# Mutating a minibinder against a sugar-binding domain protein

The target is a sugar-binding domain-containing protein from Alphaproteobacteria.

Target sequence, possibly a single domain: MSSADLCQALRREPALERQFDMIRQARTIVFGLGGLGPESTIRFADIATDEEIDAYGEDGAKAVLICRFLDEEGNQITREFDKRMMGIELDELRAIPRRLCVAGGLSKLEAIRATLKGGYATHFVTDLETARALLKG

Starting minibinder sequence: GANFLLAFPIALNPNGPDGPDQMEFVKEMMKEMIKQNEPAGSKEMLRGVRDFVKELIKDEEDDDDPDEAELAALKALLAVLEELLA

The two are predicted to dock like this:
């Protein structure tokens, strides 16, 4: 099941209401992130066009997490695509007390910095090469 | 990363009637997160998540008033992580 299929399936399953309610009540969440570059999985997910994604980039987006877009300071950038996305909101994410972000890769440094600046993670897990690069910046 | 996936909850009820389906769903979401982070040391990151979950379990077990439902969910998540790392 691709990431895009998973997002679409989550909007269409009757059991997804229960799953969203469980997520909103969770004490721990594990999530990933990406950038807006050509290698980013958001571009292969078939949930947004490259043109839609590029528009977020023109607005200053540096990161994508839980299908939401952030600028370099961690502030959400909202466009029409956000109205089509089901799932939890960034404010609901922040309400979860333990938030483990898992991300790595030098192409993701800006996305990681934006996510951490936004306070979306309480814990961060990465590989050593990425960690060293983050400490230099 | 897994930036467009629905973040998966740890509020699982592995012993409930939907438990096995919930665990399969979590496993598939974690596989997707791994794919999105290749080649950036996907197994290294997965081991980091496993170790973090082990610490959460220890913290909950050491709590004066452990949340048994959360503890069960964390242990089920740990089992998935160990399967993926095997």
């Amino acid at each position: 099941m691709s990431s895009a299929d998973l997002c679409q399936a989550l909007r269409r399953e009757p059991a997804l209401e229960r799953q969203f309610d469980m997520i909103r009540q969770a004490r721990t969440i594990v999530f990933g992130l990406g950038g807006l570059g050509p290698e980013s999985t958001i571009r292969f997910a078939d949930i947004a066009t490259d043109e839609e994604i590029d528009a977020y980039g023109e607005d200053g987006a540096k990161a994508v997490l839980i299908c939401r877009f952030l600028d370099e300071e961690g502030n959400q950038i909202t466009r029409e695509f956000d109205k089509r996305m089901m799932g939890i909101e960034l404010d609901e994410l922040r309400a979860i007390p333990r938030r483990l972000c898992v991300a790595g890769g030098l192409s993701k440094l800006e996305a990681i910095r934006a996510t951490l600046k936004g306070g979306y993670a309480t814990h961060f897990v990465t590989d050593l090469e990425t960690a060293r690069a983050l400490l230099k910046g | 990363g897994a930036n467009f996936l629905l973040a998966f909850p740890i509020a699982l009820n592995p012993n409930g009637p939907d438990g096995p389906d919930q665990m399969e769903f979590v496993k598939e979401m974690m596989k997707e997160m791994i794919k999105q982070n290749e080649p950036a040391g996907s197994k290294e990151m997965l081991r980091g998540v496993r170790d973090f979950v082990k610490e959460l379990i220890k913290d909950e077990e050491d709590d004066d008033d452990p949340d048994e439902a959360e503890l069960a969910a964390l242990k089920a998540l740990l089992a998935v992580l160990e399967e993926l790392l095997a």

Every structure and binding outcome here is computed rather than measured.

Round 1. The first mutations are L5W, in the binder's N-terminal loop, and F52Y, in helix 2. The starting design, our first reference, has no reliable placement on the target, so neither old residue has contacts to report. The pair is predicted to impair binding and is dropped. The mutant cannot be placed either, leaving the cause unknown.

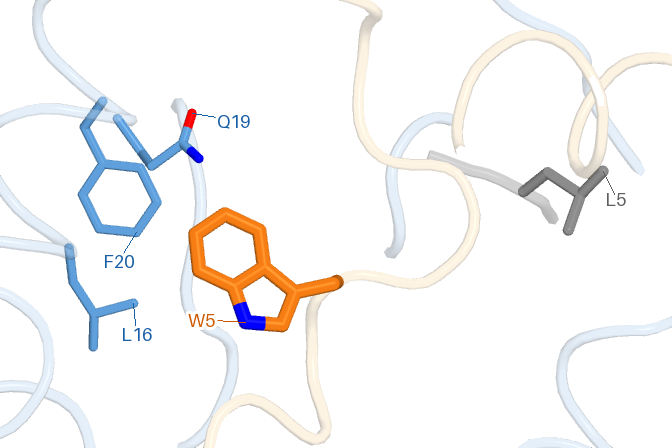
L5W near target Leu16, Gln19 and Phe20, with the old side chain in gray, the new one in orange and target residues in blue. Each close-up shows one of several predicted models, with close polar atoms joined by dashes; only those that persist from model to model count as bonds in the text.

Round 2. P9L swaps a rigid proline in the same loop for leucine, and D18Q removes a negative charge further along. Computed binding is essentially unchanged, and the reference stays. The binder's position remains uncertain.

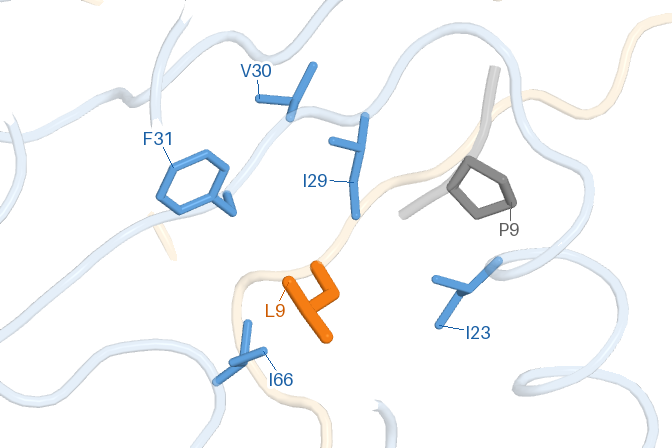
P9L with target Ile23, Ile29, Val30, Phe31 and Ile66.

Round 3. A2V and N3T put beta-branched side chains near the binder's N-terminus. The mutant performs about the same in silico and is not kept. Again, no dependable binding mode emerges.

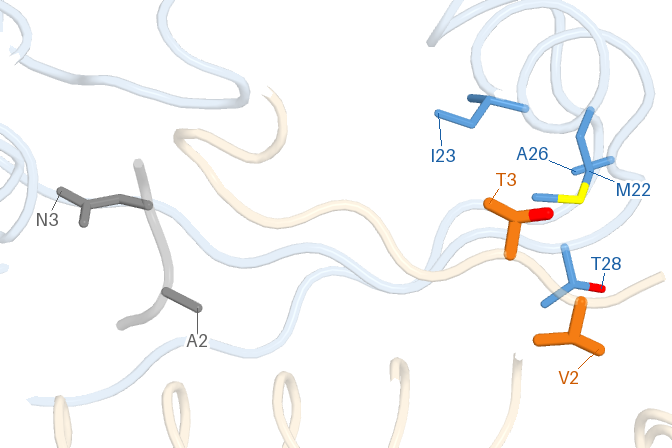
A2V and N3T with target Met22, Ile23, Ala26 and Thr28.

Round 4. Q22I makes a polar position in helix 1 hydrophobic, while E70D shortens an acidic side chain in helix 3. The calculation disfavors the pair, so it is set aside. With no trustworthy complex before or after, there are no contacts to explain why.

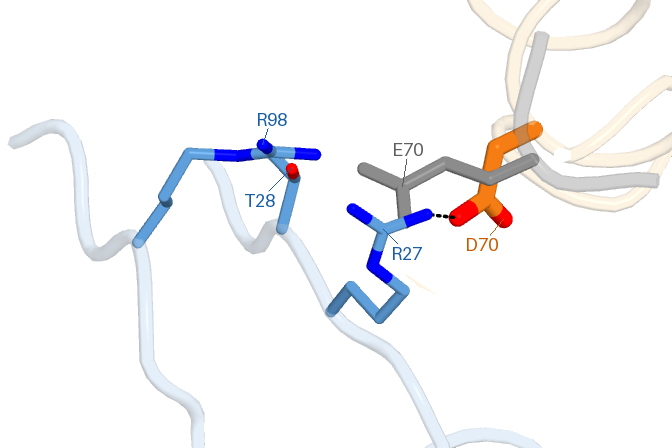
E70D with target Arg27, Thr28 and Arg98.

Round 5. A7I enlarges a loop residue, F25V removes a ring from helix 1, and L56D puts a charge in place of a leucine in helix 2. This design is expected to be a weaker binder and is discarded. Its placement is still unresolved. Losing large hydrophobic side chains could loosen the helices' packing, but that is conjecture.

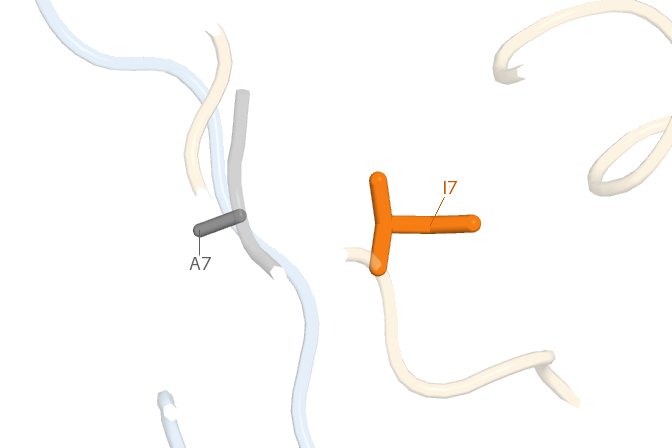
A7I, with no target residue close enough to be drawn.

Round 6. L6K in the loop and E70K in helix 3 add positive charge, alongside A40V in helix 2. Computed binding goes down, and the starting design remains the reference. The model again offers no settled interface from which to read a cause.

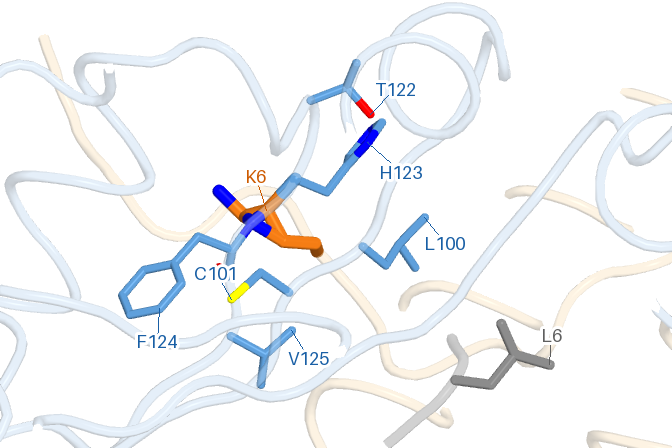
L6K with target Leu100, His123, Phe124 and Val125.

Round 7. E44V removes a charge from helix 2, and L56F gives the same helix another aromatic ring. Neither old residue has a defined target partner. The pair is predicted to improve binding greatly and becomes the reference. The binder now has a definite position, with its Phe56 resting against target Thr28, Arg98, Leu100 and His123, all on strands. Binder Val44 makes no consistent contact. A broad ring suits such a patch of sheet, so Phe56 is the likelier contributor, though the mutations are not tested separately.

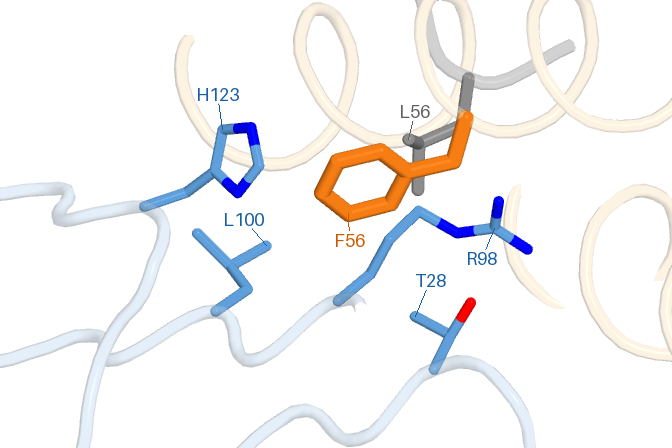
L56F with target Thr28, Arg98, Leu100 and His123.

Round 8. F8Q replaces a loop phenylalanine that lies against target Leu10, Cys67 and Met85. G41E replaces a helix 2 glycine with no stable target contact. The mutant outperforms the reference in silico, and both mutations carry forward. The binder shifts, and its Gln8 hydrogen bonds to the backbone of target Ile66 and Ile88 while touching Gly87 and Ile88. Binder Glu41 hydrogen bonds to the backbone of target Leu128, though it also sits against the like-charged Asp127. Binder Phe4 leaves target Ala45, Ile47 and Cys67. The new hydrogen bonds may outweigh the lost packing, but neither mutation can be credited alone.

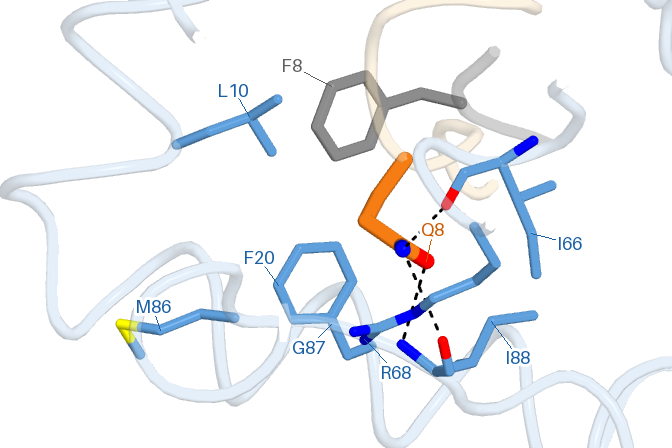
F8Q with target Leu10, Ile66, Gly87 and Ile88.

Round 9. A11E changes a loop alanine that touches target Met22 and makes a backbone hydrogen bond to Gln19. I34F enlarges a helix 1 residue that grazes target Val102. The result is expected to be a weaker binder and is not kept. In a shifted complex, binder Phe34 meets Val102 more fully, while Glu11 keeps the Met22 contact but loses the hydrogen bond. A charge may be unwelcome beside the target's hydrophobic Met22 and Ile23, although the added ring could also be responsible.

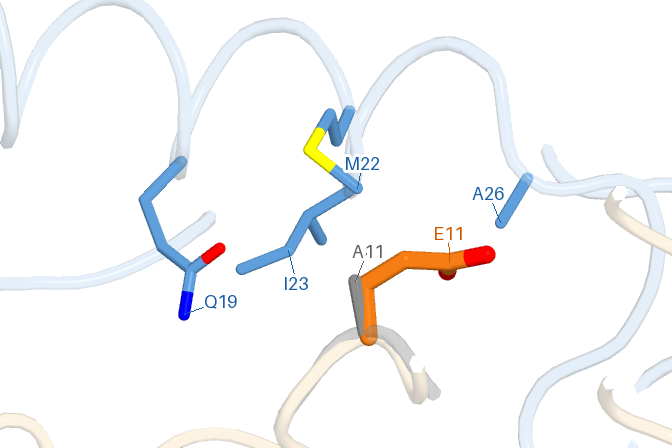
A11E with target Gln19, Met22, Ile23 and Ala26.

Round 10. F4V shrinks a loop residue that currently has no regular partner. E41K reverses the charge of the residue that touches target Asp127 and bonds to the Leu128 backbone. Computed binding goes down, so the reference holds. Binder Lys41 loses that hydrogen bond but forms a salt bridge with target Glu129, and Val4 reaches target Ala45 and Ile47. The repositioned binder also gains packing on target Met22, Ile23 and Val102. These mostly attractive contacts do not explain the result.

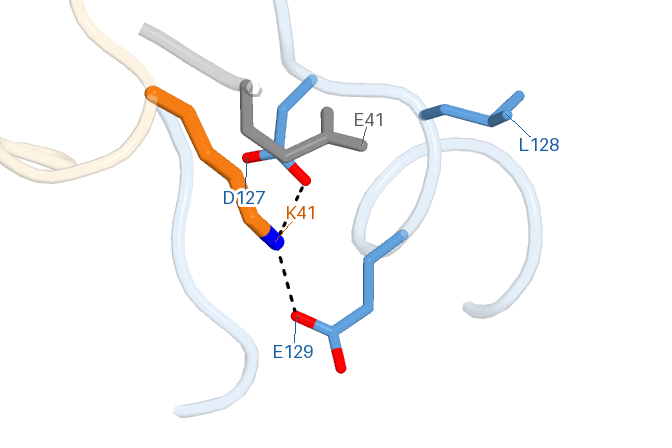
E41K with target Asp127, Leu128 and Glu129.

Round 11. Q36R alters a loop glutamine resting on target Asp127, and D63Y alters an aspartate in another loop that brushes target Arg27. The calculation strongly disfavors the pair, and it is dropped. Despite its complementary charge, binder Arg36 does not hold on to Asp127. Binder Tyr63 lies against Arg27, which also gains a salt bridge from binder Asp65. The binder moves, however, and its Gln8 loses its backbone partners. The rearrangement may cost more than the local gains repay.

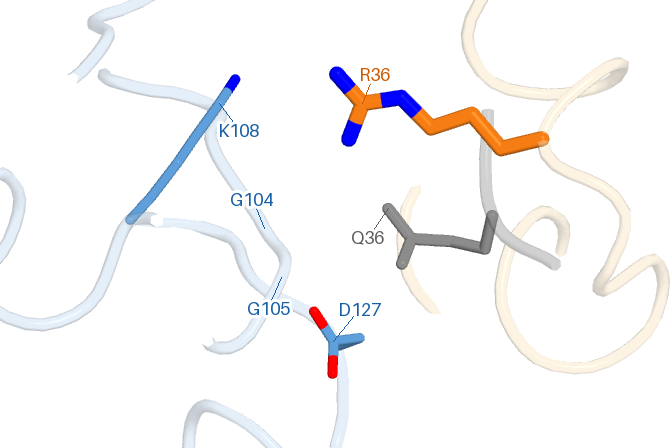
Q36R with target Gly104, Gly105, Lys108 and Asp127.

Round 12. A2P and F4Y in the N-terminal loop come with M29Q in helix 1. Of the old residues, only Ala2 reaches the target, lightly touching Thr41. The mutant underperforms in silico and is set aside. Binder Pro2 and Gln29 have no lasting contacts, and Tyr4 only skims target Ile47, Met85 and Met86. The loop trades its Gln8 bonds for contacts with target Ile23, Thr28 and Val30, a mixed change that gives no clear cause.

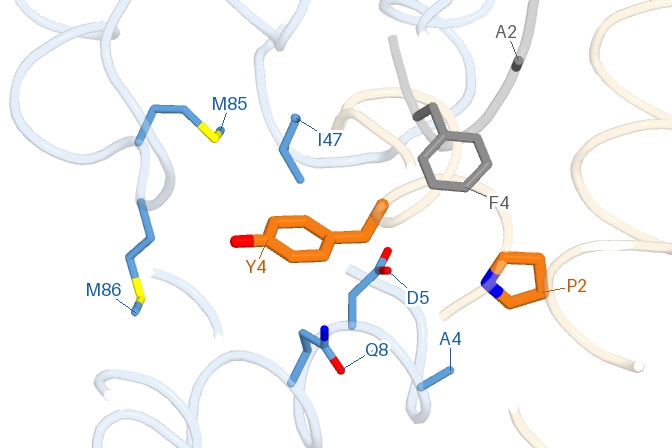
A2P and F4Y with target Ile47, Met85 and Met86.

Round 13. L6V trims a loop leucine packed against target Thr41 and Ile42. M45A cuts back a helix 2 methionine spanning target Val125, Thr126 and Asp127. D65F replaces a loop aspartate whose backbone hydrogen bonds to target Arg27. Together they are predicted to impair binding severely, and none is kept. Binder Val6 and Phe65 lose touch with the target, Ala45 scarcely reaches Val125, and other loop contacts go as the binder shifts. The shorter side chains probably cannot bridge to the target surface, though the blame cannot be divided among the three.

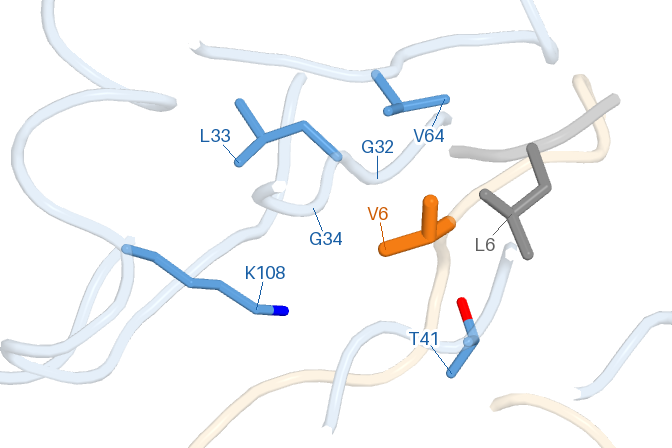
L6V with target Gly32, Leu33 and Thr41.

Round 14. A7I enlarges a loop alanine in marginal contact with target Ile66 and Cys67. F52T removes a helix 2 ring that covers target Leu100, His123 and Val125. Computed binding goes down, and the reference is unchanged. Binder Thr52 still meets Leu100 and His123 but misses Val125, Ile7 finds no partner, and Gln8 loses its bonds as the binder moves. Reduced coverage of the hydrophobic sheet is a plausible cause, although A7I may contribute.

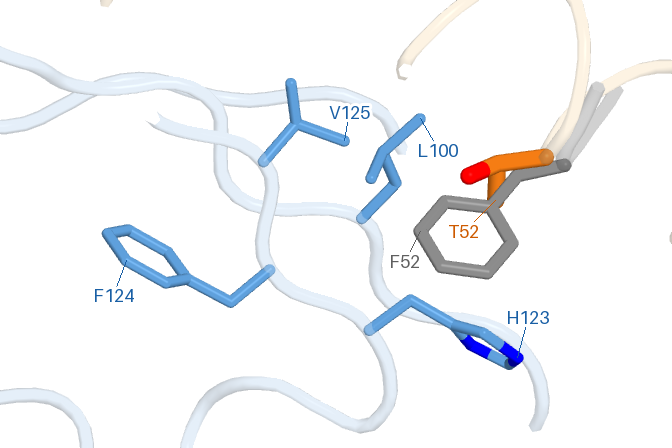
F52T with target Leu100, His123, Phe124 and Val125.

Round 15. L5D, A11L and D18Q all fall in the N-terminal loop. Binder Leu5 only grazes target Gly32 and Cys67, Ala11 contacts target Gln19 and Met22, and Asp18 has no steady partner. The calculation favors the trio, which becomes the reference. Binder Asp5 forms a salt bridge with target Lys108, Leu11 nestles among target Ile23, Ala26 and Ile29, and Gln18 stays free. The loop resettles, giving up its Gln8 bonds while Ala2 reaches target Asp127 and Phe4 pairs its backbone with target Gly104. Matching an acid to a lysine and a leucine to a hydrophobic patch probably helps, but their separate effects are unknown.

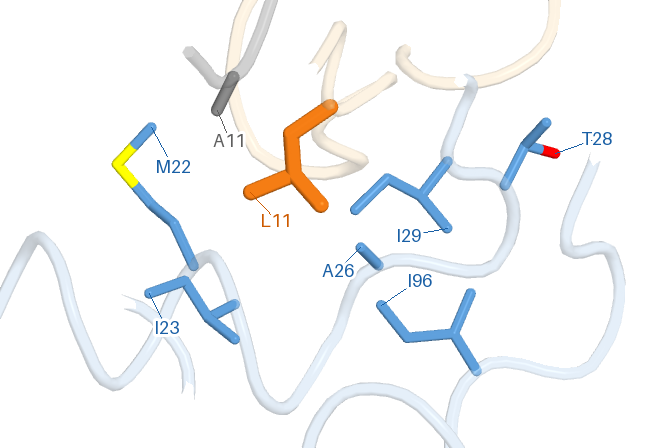
A11L with target Met22, Ile23, Ala26 and Ile29.

Round 16. A2P and F4Y return, now with K35R in helix 1. Binder Ala2 and Phe4 both touch target Asp127, and Phe4 also lies on target Gly104 and makes backbone hydrogen bonds to Gly104 and Lys108. Binder Lys35 has no regular contact. This design is expected to be a much weaker binder and is discarded. None of the new residues holds the target, and binder Leu12 loses its backbone pairing with target Thr28. Proline's rigidity or tyrosine's hydroxyl may keep the N-terminus from seating well, which would also fit round 12, but neither is tested alone.

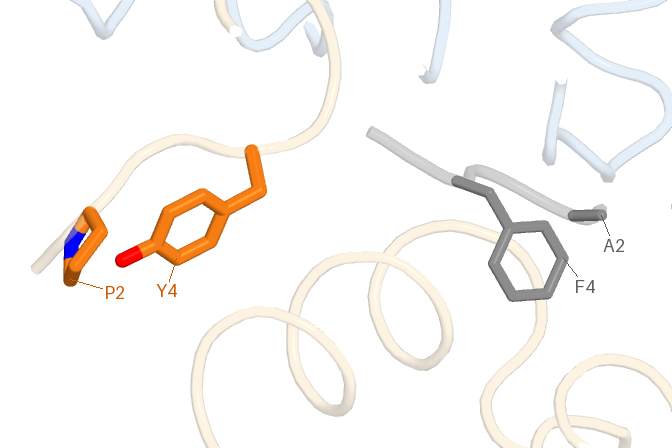
A2P and F4Y, with no target residue close enough to be drawn.

The best design overall comes from round 15 and carries L5D, F8Q, A11L, D18Q, G41E, E44V and L56F. It is expected to be a far stronger binder than the starting design, and its interface is predicted with confidence.

Final sequence: GANFDLAQPILLNPNGPQGPDQMEFVKEMMKEMIKQNEPAESKVMLRGVRDFVKEFIKDEEDDDDPDEAELAALKALLAVLEELLA

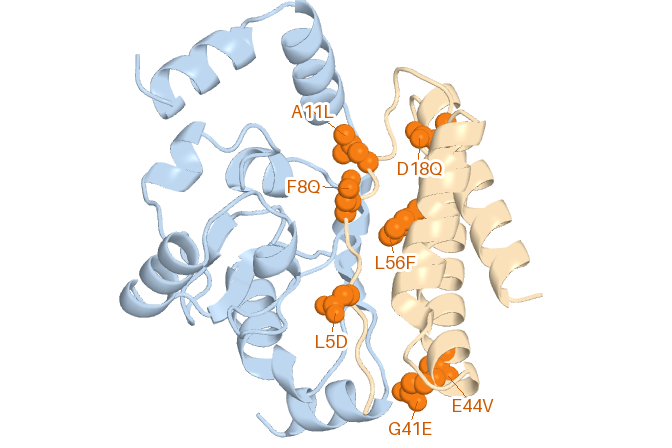
The whole final complex, with the target in pale blue, the binder in pale orange and side chains that differ from the start as orange spheres.

What does this target want from a binder? The predictions favor large hydrophobic side chains along helix 2, laid across the target's strands. Binder Phe56 and Phe52 together cover target Thr28, Arg98, Leu100, His123 and Val125, while binder Met45 and Val49 extend the patch to target Val102.

They also favor an N-terminal loop that combines backbone pairing with well-matched side chains. Binder Phe4, Ile10 and Leu12 bond backbone to backbone with target Gly104, Val30 and Thr28, respectively. Binder Leu6 rests on target Val30 and Phe31, Leu11 fills the patch around target Ile23 and Ile29, and Asp5 pairs with target Lys108. Elsewhere, the acidic binder residues Glu60, Asp63 and Glu70 complement target Arg27 and Arg98.

The disfavored designs suggest avoiding smaller side chains at binder positions 6, 45 and 52, a negative charge at 11, loss of the acids near target Arg27, and proline at 2 combined with tyrosine at 4. Each of these comes bundled with other mutations, so the warnings are tentative. Nor does a new salt bridge guarantee better predicted binding: the calculation appears to favor designs that seat both the helix and the loop.